Designing a minibinder against a phytocyanin domain

The target is a phytocyanin domain-containing protein from the Heliantheae alliance.

Target sequence: MAPFNLKMVVSIAMVASMVFGSSAIQHTVGDASGWVIPDNPNLYADWTSNKIFTVGDSLVFNFPNGTHDVTKVSKDDYVHCHVSNRGSTVRSSPAIFNLNRPGSHFYICSVEGHCAFHQKLAIHVVGG

Starting binder: SFVKAVKEYRKLAKKQFKKLNEKELKRVAKARLRDVKRAVKEYEKKKLKAGGGKLSKETRKELRELRRQEREFVRDIKEEIKKQRAQ

Co-folded model of the target and the binder:
Amino acid sequence: MAPFNLKMVVSIAMVASMVFGSSAIQHTVGDASGWVIPDNPNLYADWTSNKIFTVGDSLVFNFPNGTHDVTKVSKDDYVHCHVSNRGSTVRSSPAIFNLNRPGSHFYICSVEGHCAFHQKLAIHVVGG
Amino acid sequence: SFVKAVKEYRKLAKKQFKKLNEKELKRVAKARLRDVKRAVKEYEKKKLKAGGGKLSKETRKELRELRRQEREFVRDIKEEIKKQRAQ
């Protein structure tokens, strides 16, 4: 026990750190369907229904560049498909949003008409 | 553009219709038509608010095209139902 291999100790610590550090989840929005105008209007509501979003997780939105965007919006803007803060728009894919605060969070595609045709997401984030 | 989004949504809906039986088709088509009508109505309200209660000539032209899209969508639905009954 006294001649413990430093290389082995470092390796074990690195593996343990990777396991604990990987407890945060990257949620791929819509899974294989990605971020689109959905052919099923309930696509994103259904996608959220079997998931738990926790502070420290992230959302990943996949879409072909130039076709969509992701804008984090207020509840009111989400309901009315309006963009009050255009500085929050991410136009390049993958679009990644860290979930840093508990509560309700809302995301839309700001391309004209897309939110009105259900390209929108509402999630609830629980505290870490 | 908004006209482009409506055309895309109609195209997705028509593709879905081919996979449905007559009963499902009637239910889903009604919902898709309602979505298009609601979206066009909200678009008009947004344009009116932005224009201080008046619509520009360009917006009026867009709205005429959108109303045509709605009528064409109704026709497409009727044709698909008729096609399924003929089989």

Every structure and effect on binding here is a model's prediction, presumably a sensible guess but never a measurement.

Mutant 1. The starting binder is the first baseline, and its Y9 rests against target F117. What does Y to K at position 9 do? Prediction: Computed binding goes down sharply, and the binder has no reliable placement. A flexible, charged chain probably cannot replace the packing between two aromatic rings.

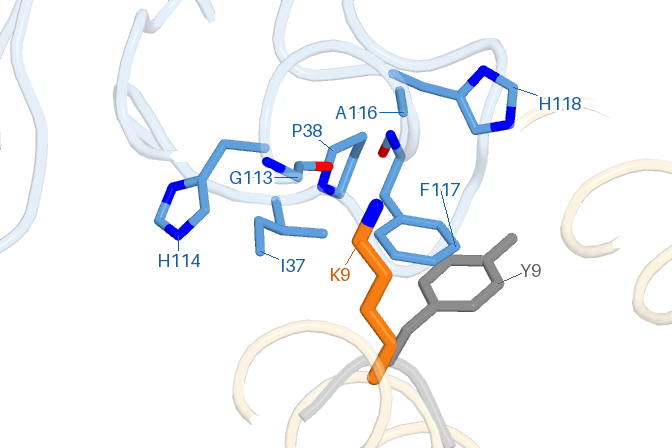
Y to K at position 9, with the old side chain gray, the new one orange, and target residues including I37 and F117 blue. The close-ups each come from a single predicted structure, whose polar contacts are dashed; only those that persist from model to model count as bonds in the text.

Mutant 2. Binder E8, on the first helix, only grazes target I37. What follows from E to W at position 8? Prediction: Computed binding goes down. The bound arrangement is uncertain, and so slight an original contact does not explain the loss.

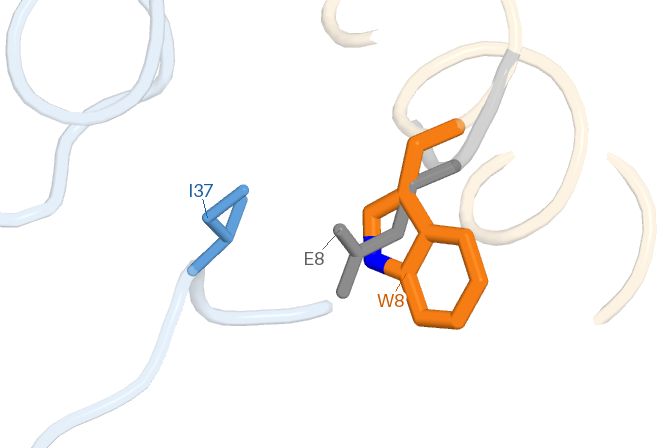
E to W at position 8, beside target I37.

Mutant 3. On the second helix, binder D35 hydrogen-bonds to target H118. How does D to L at position 35 fare? Prediction: Computed binding goes up greatly, making this mutant the baseline. L35 packs against target P41 and F117, which likely suit a nonpolar neighbor better than a charged one. Binder E8 now meets target I37, and binder Y9 touches target D39 and hydrogen-bonds to its backbone. Binder R32 and Y43 lose their packing with target P41 and E112, respectively.

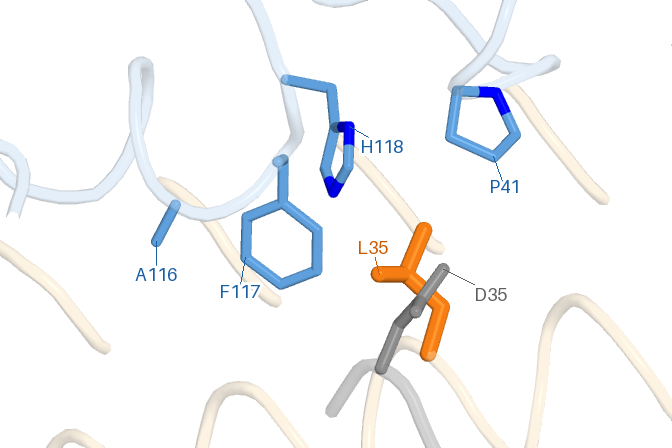
D to L at position 35, with target P41, F117 and H118.

Mutant 4. Binder S1, in the loop that begins the chain, brushes target E112. Does S to N at position 1 matter? Prediction: Computed binding goes down. N1 makes the same faint contact, so the interface offers no clear reason.

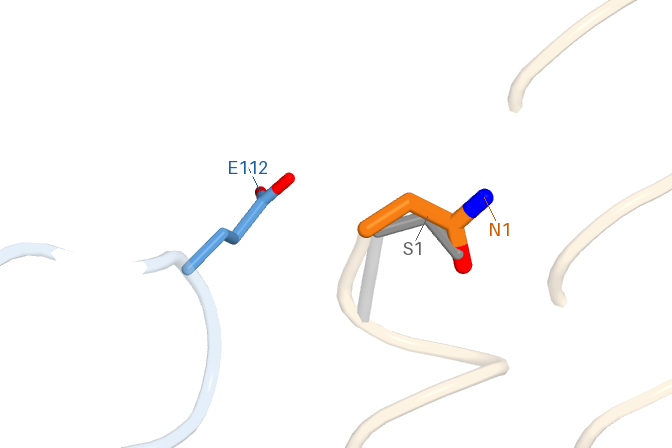
S to N at position 1, beside target E112.

Mutant 5. Binder L35 lies against target P41 and F117. What happens with L to N at position 35? Prediction: Computed binding goes down steeply, leaving no dependable complex. Asparagine is close to leucine in size, which points to its polarity as the problem.

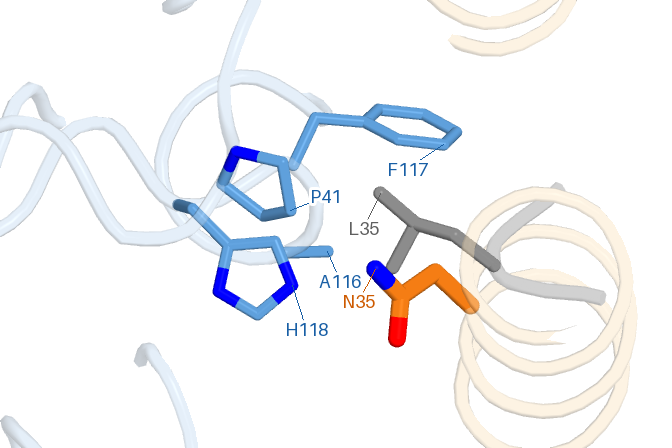
L to N at position 35, with target P41 and F117.

Mutant 6. Binder F2 lies over target E112 and G113 and makes a backbone hydrogen bond to E112. What comes of F to W at position 2? Prediction: Computed binding goes far down, and the binder's position becomes uncertain. The larger double ring may not fit against this target loop.

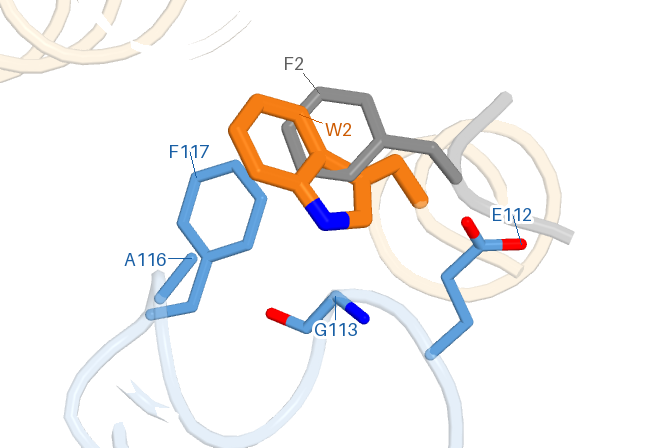
F to W at position 2, with target E112 and G113.

Mutant 7. From the second helix, binder R32 touches target D39 and hydrogen-bonds to its backbone. What is the effect of R to S at position 32? Prediction: Computed binding goes down heavily, with no convincing bound structure. Serine can donate a hydrogen bond but is probably too short to make this one.

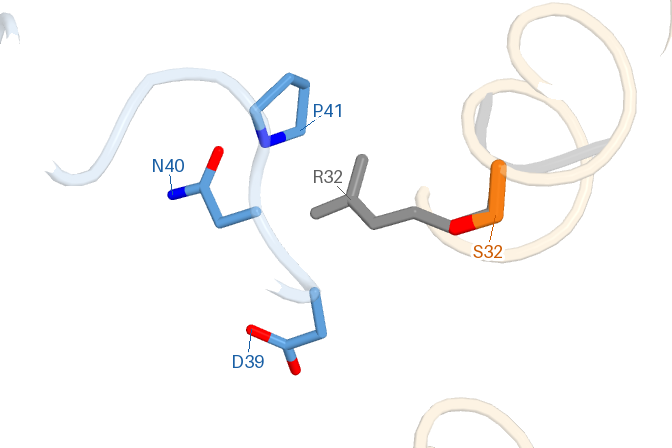
R to S at position 32, with target D39, N40 and P41.

Mutant 8. Binder L35 contacts the rings of target P41 and F117. How about L to Y at position 35? Prediction: Computed binding goes down by a wide margin, and no clear docking emerges. Tyrosine may be too long and rigid for the space leucine fills.

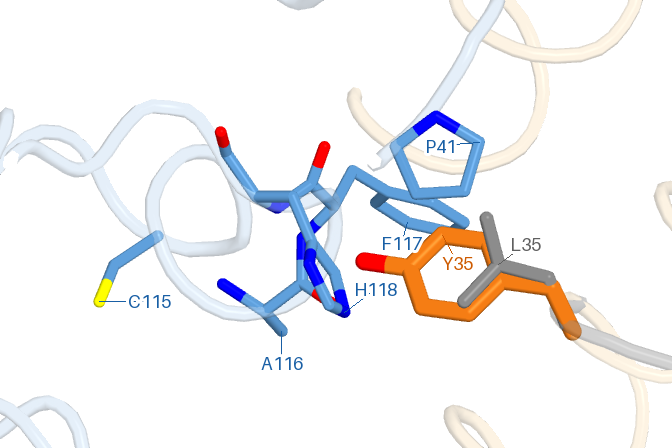
L to Y at position 35, with target P41, F117 and H118.

Mutant 9. Binder R32 reaches the backbone of target D39. What does R to H at position 32 bring? Prediction: Computed binding goes down sharply, without a trustworthy complex. Histidine is shorter and mostly neutral, so it likely gives up both reach and attraction to the acidic D39.

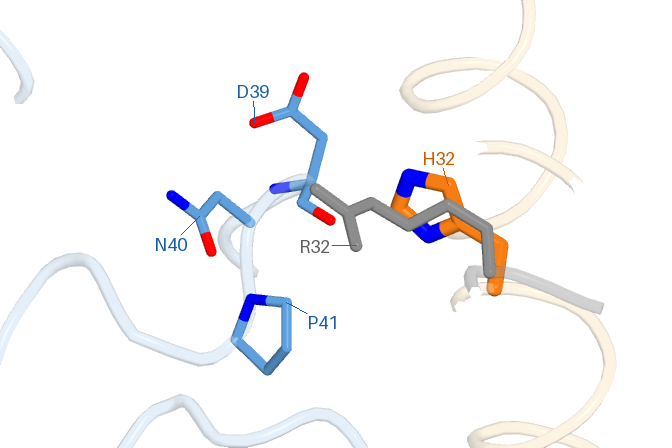
R to H at position 32, with target D39, N40 and P41.

Mutant 10. Binder Y9 packs against target D39 and F117 and bonds to the D39 backbone. What follows Y to G at position 9? Prediction: Computed binding goes far down, and the binding arrangement is unresolved. Glycine has no side chain to bridge the two target loops, and it may also loosen the helix.

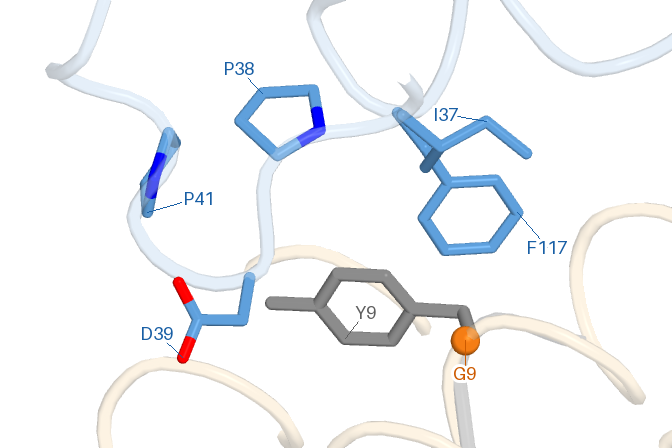
Y to G at position 9, with target I37, D39 and F117.

Mutant 11. Binder L12, on the first helix, leans on target I37. How does L to I at position 12 turn out? Prediction: Computed binding goes up, and this mutant, still carrying L35, becomes the baseline. I12 keeps the contact with target I37 and adds one with D39. Branching nearer the backbone seems to fit the same nonpolar volume more closely to this loop.

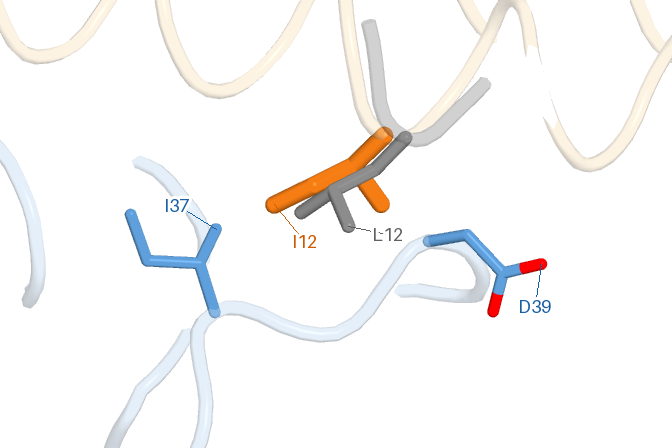
L to I at position 12, with target I37 and D39.

Mutant 12. Binder A39, on the second helix, sits against target F117. What does A to I at position 39 do? Prediction: Computed binding goes down greatly, and the binder cannot be placed with confidence. There is probably room beside the ring for a methyl group and little more.

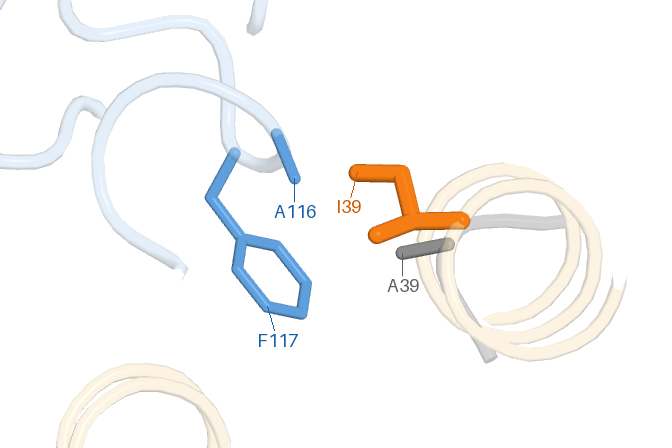
A to I at position 39, with target A116 and F117.

Mutant 13. Binder Y9 now touches target I37, D39 and F117, keeping its bond to the D39 backbone. What happens with Y to R at position 9? Prediction: Computed binding goes down steeply, with no credible docking. Arginine offers hydrogen bonds, but its charge likely sits poorly between the nonpolar I37 and F117.

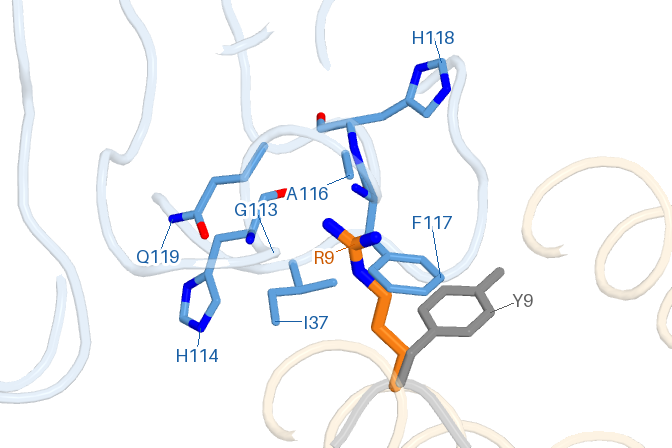
Y to R at position 9, with target I37, H114 and F117.

Mutant 14. With L35 and I12 in place, binder Y9 spans those same three target residues. How does Y to K at position 9 fare in this setting? Prediction: Again computed binding goes far down, and the complex is uncertain. The two retained changes apparently cannot make up for the missing tyrosine.

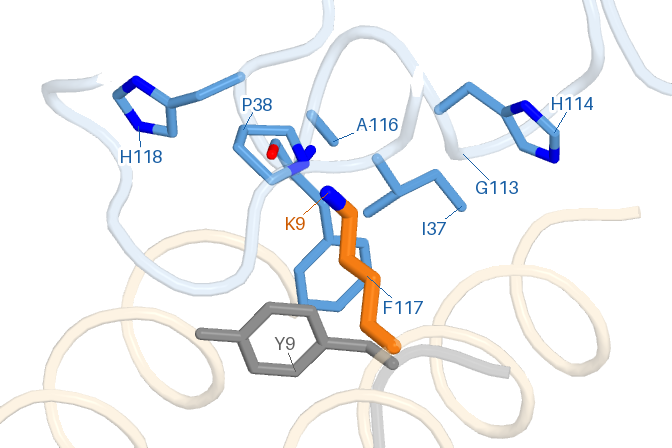
Y to K at position 9, with target I37, P38 and F117.

Mutant 15. Binder L35 still meets target P41 and F117. What comes of L to D at position 35, which restores the starting residue? Prediction: Computed binding goes down sharply. D35 touches and hydrogen-bonds to target H118, binder R32 regains target P41, and binder R38 bonds to the backbone of target A116. However, binder Y9 and Q16 lose their contacts with target D39, including the Y9 hydrogen bond. The new contacts seem worth less than leucine's packing and that hold on D39.

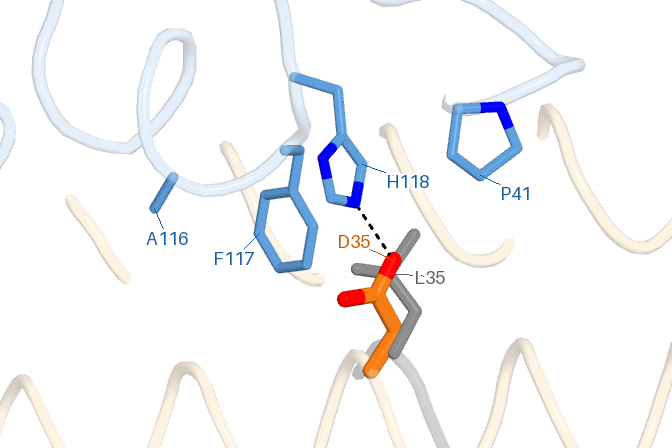
L to D at position 35, with target P41, A116, F117 and H118.

Mutant 16. Binder R32 lies along target D39 and bonds to its backbone. What about R to N at position 32? Prediction: Computed binding goes down heavily, with no reliable placement. Like serine and histidine, asparagine presumably lacks the length or charge this site calls for.

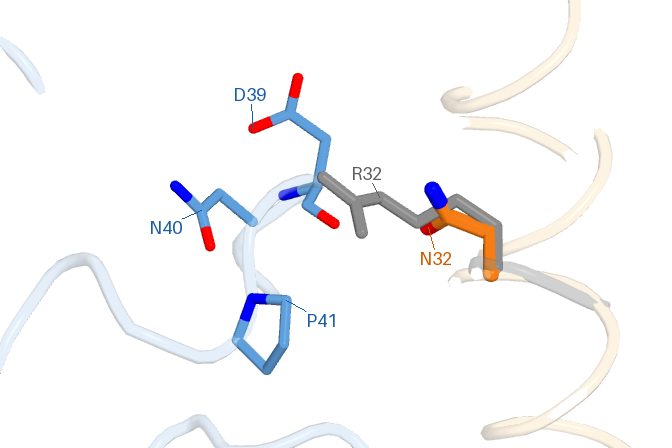
R to N at position 32, with target D39, N40 and P41.

Mutant 17. Binder V6, on the first helix, touches target F117. What results from V to F at position 6? Prediction: Computed binding goes down. F6 keeps that contact, binder F2 also reaches F117, and binder L35 gains target H118, but F2 loses its backbone hydrogen bond to target E112. The added bulk may nudge the start of the helix out of place.

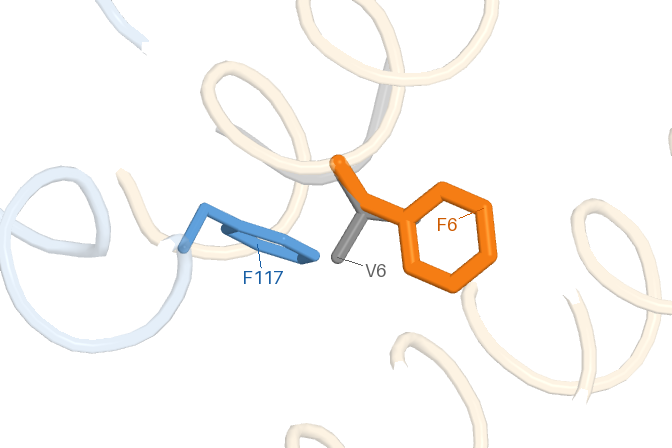
V to F at position 6, beside target F117.

The best design is mutant 11, which combines D to L at position 35 with L to I at position 12. Its computed binding is far above that of the starting binder, and its interface is predicted with confidence.

Final binder: SFVKAVKEYRKIAKKQFKKLNEKELKRVAKARLRLVKRAVKEYEKKKLKAGGGKLSKETRKELRELRRQEREFVRDIKEEIKKQRAQ

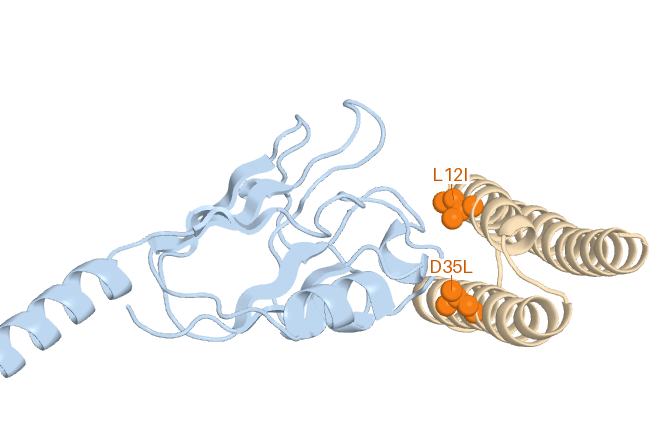
The final complex, with the target pale blue, the binder pale orange, and the changed side chains I12 and L35 as orange spheres.

The predictions favor a binder that surrounds target F117 with closely fitted, largely nonpolar side chains: A5, V6 and Y9 from the first helix, and L35, V36 and A39 from the second. At position 35, which also meets target P41, leucine is preferred to the charged, polar and aromatic alternatives tried. On the target loop carrying I37 and D39, they favor isoleucine at binder position 12 for packing, with tyrosine at 9 and arginine at 32 to hydrogen-bond to the D39 backbone. Binder E8 and Q16 add contacts there, while binder F2 covers target E112 and G113.

The predictions argue against charge or glycine at position 9, shorter side chains at 32, asparagine at 1, and extra bulk at 2, 6, 8 or 39.